# Side-chain changes in a minibinder against a putative pterin-4-alpha-carbinolamine dehydratase

Target, putative pterin-4-alpha-carbinolamine dehydratase: MTERLSDTARKTVLGPLLDNGWELLGDRDAMRKTFKFKDFTEAFGWMTRAAMFAEKWDHHPEWSNTYNTVVVTLTTHDVDGLSALDAKLARKMDGL

Starting minibinder, 92 residues: GDDDVKLKEIILKFSEKGIEATLIFKSGRKMKKKIKPSKKEKKKMTDAFSDKKDPSKARKILRDLKSKPLEDNKDLSIRTELPSGKIFNFKN

Predicted structure:
């Protein structure tokens, strides 16, 4: 069962992500990070690896690519906000 | 583990606006995404994945993606669809 993060969980779960470049959006309960790579080939490879985990966890980002740049926005539509699944995928993306 | 979600095929549909990549998993699920390489990178990919005589450029691109799931997946096929309607198939 997917739930919105509680106020307490947000501190422990999102804090490290915010320290690593994720940003909370002002107009919706979501977070965004811009990933920059050496070139398109690295960006595409990274997106492909990330897509495999998105498929594995059935949790897909809102994202776009332009050349060496990928902008990722994470939120959980079912709960209209951030959940543990968003944080789990964000942590994986930071390590790919 | 990571073998649970292996890619079966990648379809690269080339157009003026970029490339639409369709990832087809062995589970049967599909994921589409639009990607936008530079004009130079797009030509490099088109040439590599459309060259039936010399697969080495396509294999180099796969290695340059720095993705072990793609590098180690010898069952992966890549299908290139050009705006002209021509279709090319490359096996890793």
């Amino acid at each position: 069962m997917t739930e919105r993060l509680s106020d307490t969980a947000r501190k422990t779960v999102l804090g490290p992500l915010l320290d690593n470049g994720w940003e909370l959006l002002g107009d919706r309960d979501a977070m965004r990070k811009t990933f920059k790579f050496k070139d398109f080939t690295e960006a595409f490879g990274w997106m492909t690896r990330a897509a495999m985990f998105a498929e594995k966890w059935d949790h897909h980002p809102e994202w776009s690519n332009t050349y060496n740049t990928v902008v990722v926005t994470l939120t959980t539509h079912d709960v209209d906000g951030l959940s543990a699944l968003d944080a789990k995928l964000a942590r994986k993306m930071d390590g790919l | 583990g990571d073998d649970d979600v292996k890619l079966k095929e990648i379809i690269l549909k080339f157009s003026e606006k970029g490339i639409e990549a369709t990832l087809i998993f062995k589970s049967g699920r599909k994921m589409k995404k639009k990607i936008k390489p530079s004009k130079k990178e797009k030509k490099k990919m088109t040439d590599a994945f459309s060259d039936k005589k010399d697969p080495s450029k396509a294999r180099k691109i796969l290695r340059d993606l720095k993705s072990k799931p793609l590098e180690d997946n010898k069952d992966l096929s890549i299908r290139t669809e050009l705006p002209s309607g021509k279709i090319f198939n490359f096996k890793n």

The target site combines a largely nonpolar helical surface (Phe40, Phe44, Met47, Thr48, Ala51 and Met52) with a strand carrying Trp63, Asn65 and Thr66. Target Glu55, Lys56 and Asp58 form a charged border. All structures and binding effects described here are computed from models rather than measured. The starting design, which cannot be placed reliably on the target, is the current lead at the outset.

## The binder's helices and strand 3

What L70K does is reduce predicted binding. The change puts a charge in place of a leucine in binder helix 2, but neither design has a dependable pose, so contacts cannot explain the loss. Leucine stays.

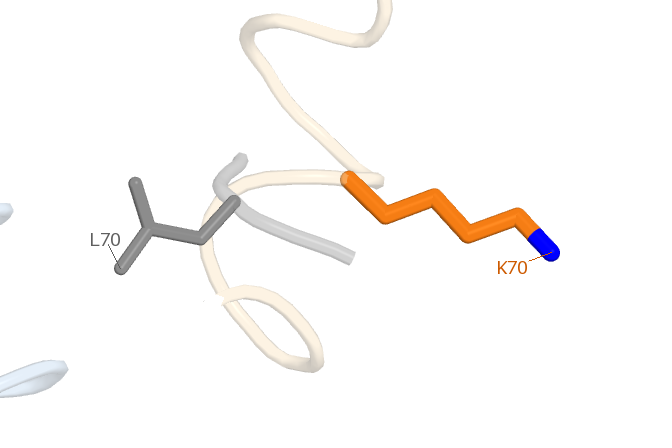
L70K is shown with the old binder laid onto the new pose, the old side chain gray and the new one orange; target residues, blue elsewhere, are too distant to be drawn. Only one of the repeated predictions is pictured each time, with dashes for its possible hydrogen bonds; the text goes by what most predictions agree on, which may be fewer bonds.

When it comes to I35L, predicted binding gets far better. The binder now takes a defined pose, with Leu35 of strand 3 against target Phe40, Phe44, Met47 and Asn65. Leucine branches farther from the backbone than isoleucine, which may ease the fit into this mostly nonpolar patch, at least in the starting sequence. This design becomes the current lead.

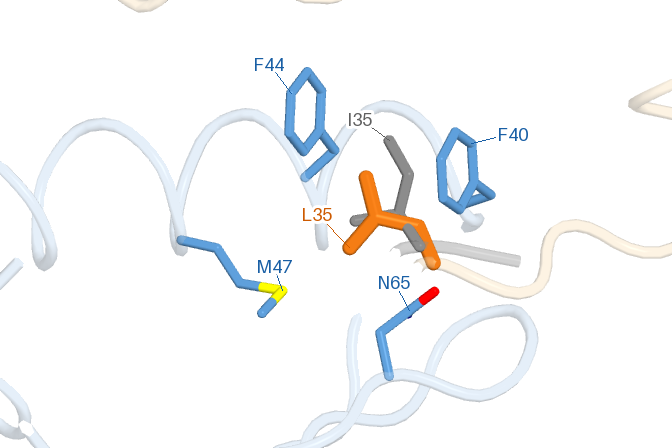
I35L is shown with target Phe40, Phe44, Met47 and Asn65.

Carrying M45V, the binder is predicted to bind far more weakly than the current lead. Met45 in binder helix 1 rests against target Phe40, whereas the valine design has no reliable pose. A short, β-branched residue probably lacks the reach and suits the helix less well, and methionine is retained.

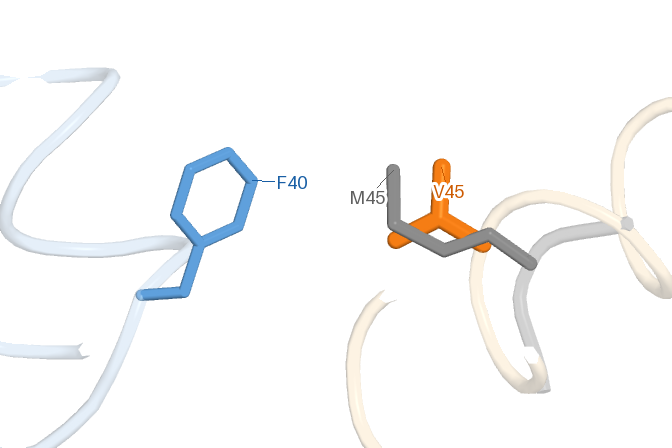
M45V is shown with target Phe40.

E41Y lowers predicted binding. Glu41, also in binder helix 1, lies against target Phe40 and hydrogen-bonds to its backbone; tyrosine keeps the packing but loses the bond. Elsewhere, binder Met31 reaches target His60 and binder Lys36 gains a backbone hydrogen bond with target Asn65, apparently without making up the difference. The change is dropped.

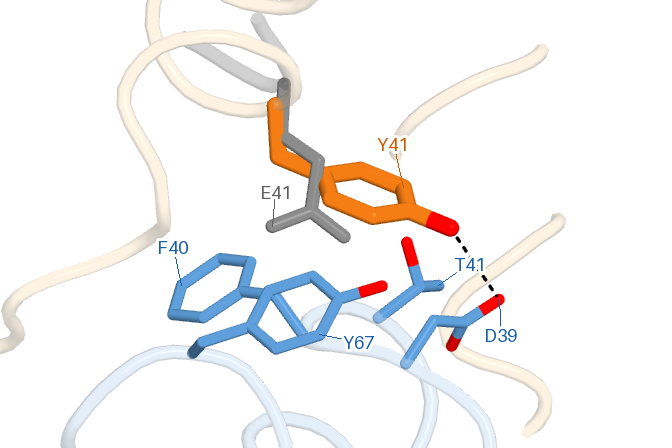
E41Y is shown with target Asp39, Phe40, Thr41 and Tyr67.

## The face of the binder's sheet

With F25L, modelled binding gets worse. Either residue at this strand 2 position meets target Met52 and Glu55, and the leucine design even adds contacts from binder Met45 to target Phe44 and from binder Leu65 to target Gly45. The contacts alone do not explain the loss, although the broader ring may cover the surface better. Phenylalanine stays.

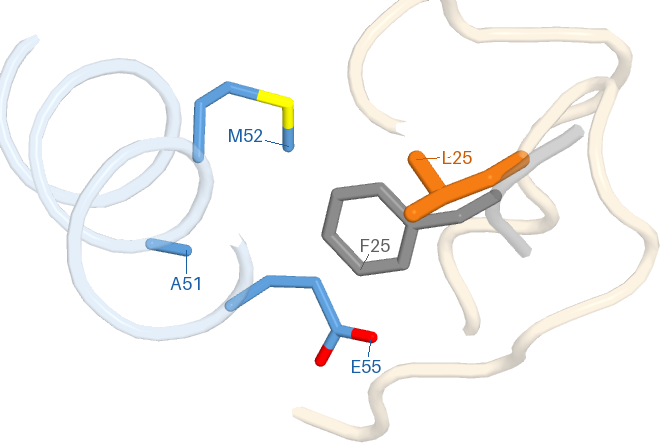
F25L is shown with target Ala51, Met52 and Glu55.

Carrying K33M, the binder forms a predicted interaction far stronger than that of the current lead. Lys33 in binder strand 3 touches only target Trp63, while methionine also engages target Met47. A flexible, uncharged side chain probably settles between these nonpolar residues without the cost of burying a charge. Binder Met31 gains contact with target His60 and binder Lys36 pairs with the backbone of target Asn65, although binder Ile19 leaves target Phe40. The current lead is now I35L/K33M.

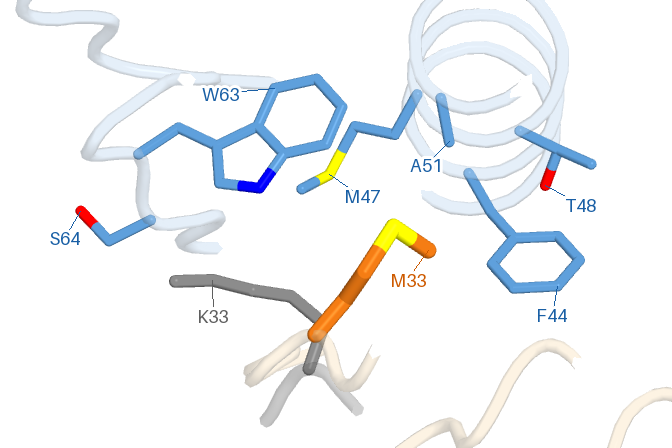
K33M is shown with target Phe44, Met47, Thr48, Ala51, Trp63 and Ser64.

The reversion L35I leaves predicted binding about as it was. Isoleucine meets the same target residues as leucine: Phe40, Phe44, Met47 and Asn65. The large earlier advantage of leucine thus appears to depend on context, since either isomer serves once binder Met33 is present. The current lead keeps Leu35.

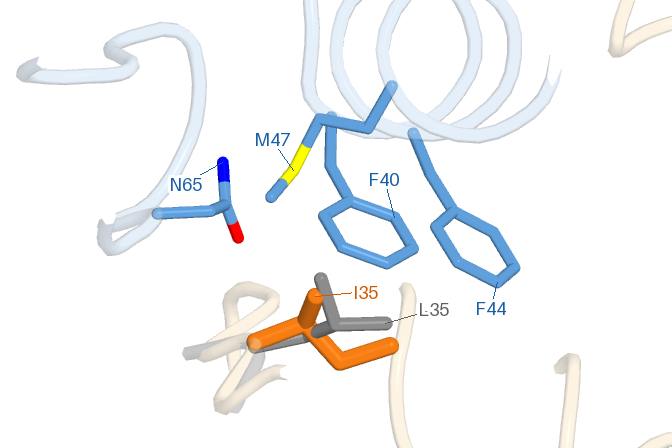
L35I is shown with target Phe40, Phe44, Met47 and Asn65.

## Binder helix 2 and the target's helical surface

As for L70P, predicted binding gets worse. Binder Leu70 only grazes target Met52, and proline makes no lasting contact. Binder Leu65 also loses target Thr41, suggesting that proline, which lacks a backbone amide hydrogen, distorts the helix. Since lysine is also unfavorable here, the retained leucine may mainly support the binder's own fold.

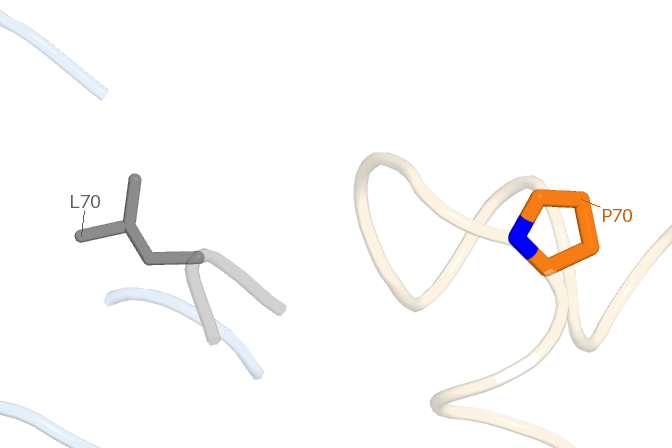
L70P is shown with the old binder laid onto the new pose and no target residue near enough to draw.

Carrying L65R, the binder roughly matches the current lead in predicted binding. Binder Leu65 sits against target Thr41 and Phe44, while arginine finds no stable partner. New contacts may compensate, as binder Ile19, Met31 and Ile61 meet target Phe40, Trp63 and Thr41, respectively. The change is not carried forward.

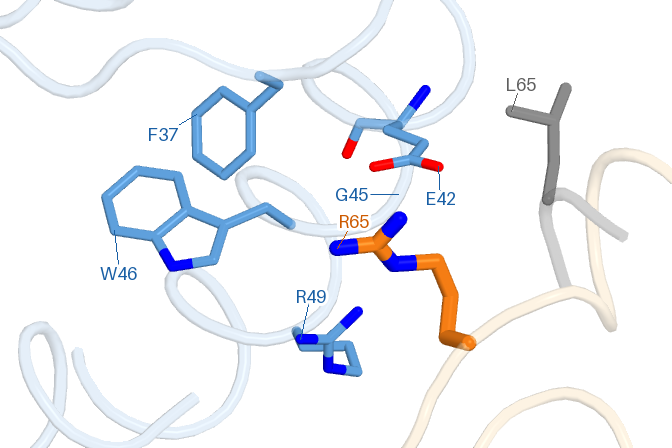
L65R is shown with the old binder laid onto the new pose, near target Phe37, Glu42, Gly45, Trp46 and Arg49.

What K66F does is boost predicted binding. Binder Lys66 has no persistent contact with the target, but phenylalanine lies against target Phe44 and Thr48, plausibly extending the nonpolar interface with its ring. Binder Ile19 also regains target Phe40, and binder Lys68 meets target Arg49. The current lead becomes I35L/K33M/K66F.

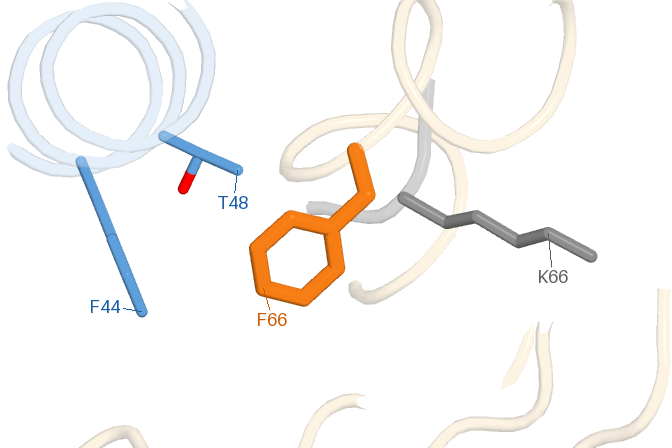
K66F is shown with target Phe44 and Thr48.

## The charged border

When it comes to R29K, predicted binding stays about where it was. Arg29 in binder strand 3 forms salt bridges with target Glu55 and Asp58, whereas lysine merely rests against Glu55. These ion pairs seem to add little, perhaps because water competes for the charges. Arginine is kept.

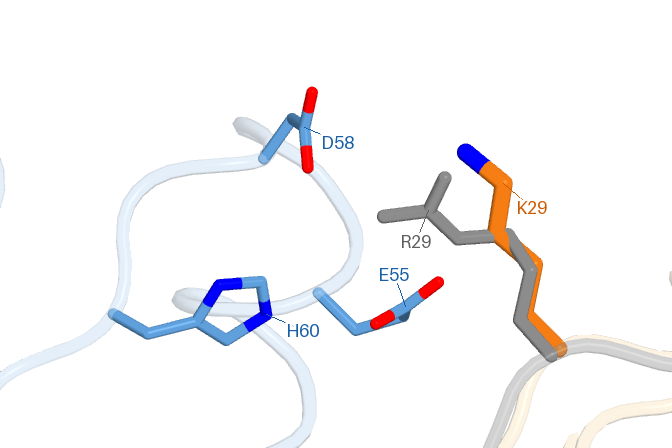
R29K is shown with target Glu55, Asp58 and His60.

With D4I, the modelled interaction is comparable to that of the current lead. This binder loop position trades a salt bridge with target Lys56 for nonpolar contact with target Met52 and Phe53. The two arrangements appear to be of similar value, and aspartate remains.

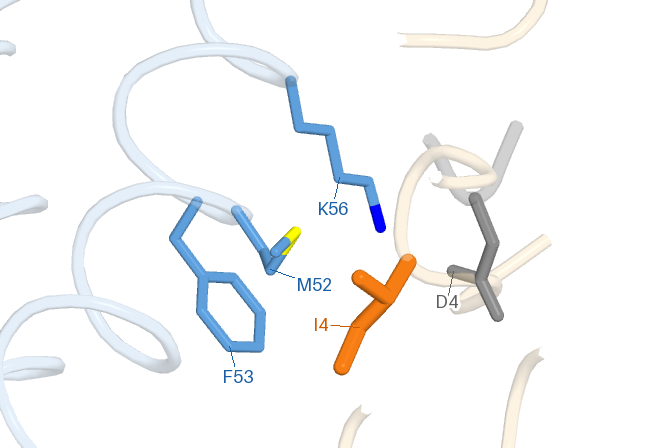
D4I is shown with target Met52, Phe53 and Lys56.

## The binder's strands over the center of the site

L23A reduces predicted binding. Leu23 in binder strand 2 only brushes target Thr48 and Ala51, and alanine holds no contact at all. So little is lost at the interface that the cause may instead be a cavity left within the binder. Leucine is retained.

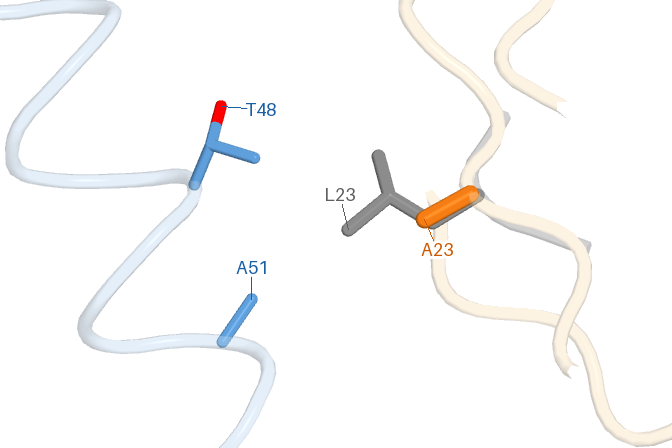
L23A is shown with target Thr48 and Ala51.

In the case of L12F, predicted binding gets far worse. Both residues at this strand 1 position contact target Phe44, and binder Glu41 even gains a hydrogen bond to the backbone of target Phe40. The contacts do not account for the drop, though the larger, rigid ring may crowd a space suited to leucine. The change is set aside.

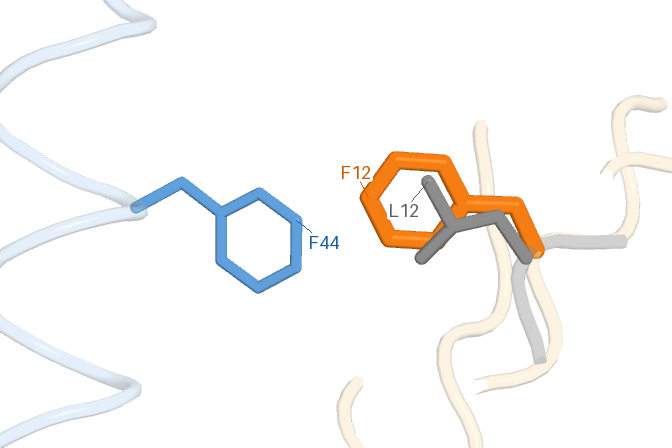
L12F is shown with target Phe44.

Carrying K34E, the binder is expected to bind about as well as the current lead. Lysine and glutamate alike only skim target Asn65. Because side chains alternate along a strand, binder position 34 probably faces away from the surface engaged by its neighbors, which would explain its tolerance of charge reversal. Lysine stays.

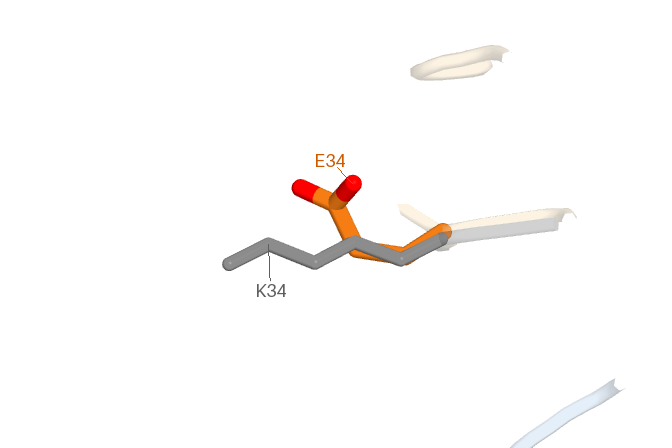
K34E is shown with no target residue near enough to draw.

What M33T does is weaken predicted binding. In the current lead, binder Met33 spans target Phe44, Met47 and Trp63, of which threonine reaches only Trp63. A hydrogen bond from binder Glu41 to the target Phe40 backbone and contact between binder Pro69 and target Thr48 do not offset this. With lysine long but charged and threonine short and polar, the position seems to need both reach and nonpolar character. Methionine is kept.

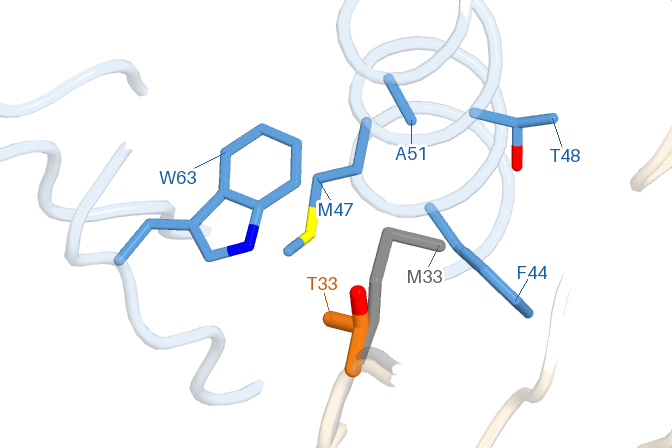
M33T is shown with target Phe44, Met47, Thr48, Ala51 and Trp63.

## The interface as a whole

The best design overall is I35L/K33M/K66F, which is predicted to bind far better than the starting design.

Its sequence: GDDDVKLKEIILKFSEKGIEATLIFKSGRKMKMKLKPSKKEKKKMTDAFSDKKDPSKARKILRDLFSKPLEDNKDLSIRTELPSGKIFNFKN

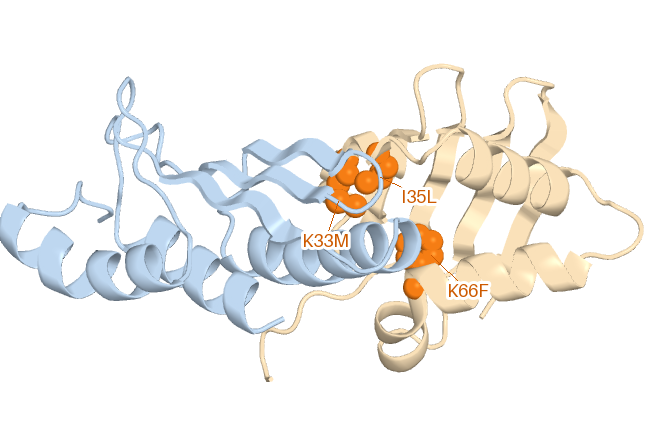
The whole final complex is shown with the target pale blue, the binder pale orange and the side chains that differ from the start as orange spheres.

The predictions favor a binder that covers target Phe40, Phe44, Met47 and Trp63 with well-fitted nonpolar side chains. On the binder, this means a long, flexible methionine at positions 33 and 45, leucine at 12, phenylalanine at 66, and leucine at 35, where isoleucine also serves alongside Met33. Phenylalanine is preferred to leucine at binder position 25, over target Met52 and Glu55. In the final model, binder Lys36 adds backbone hydrogen bonds with target Asn65 and Tyr67.

Binder positions 4, 29, 34 and 65 tolerate the changes tried, and neither the Asp4 nor the Arg29 salt bridges appear essential on their own. The predictions disfavor shortening binder Leu23, Phe25, Met33 or Met45, enlarging Leu12, placing lysine at 33 or tyrosine at 41, and replacing Leu70 with lysine or proline.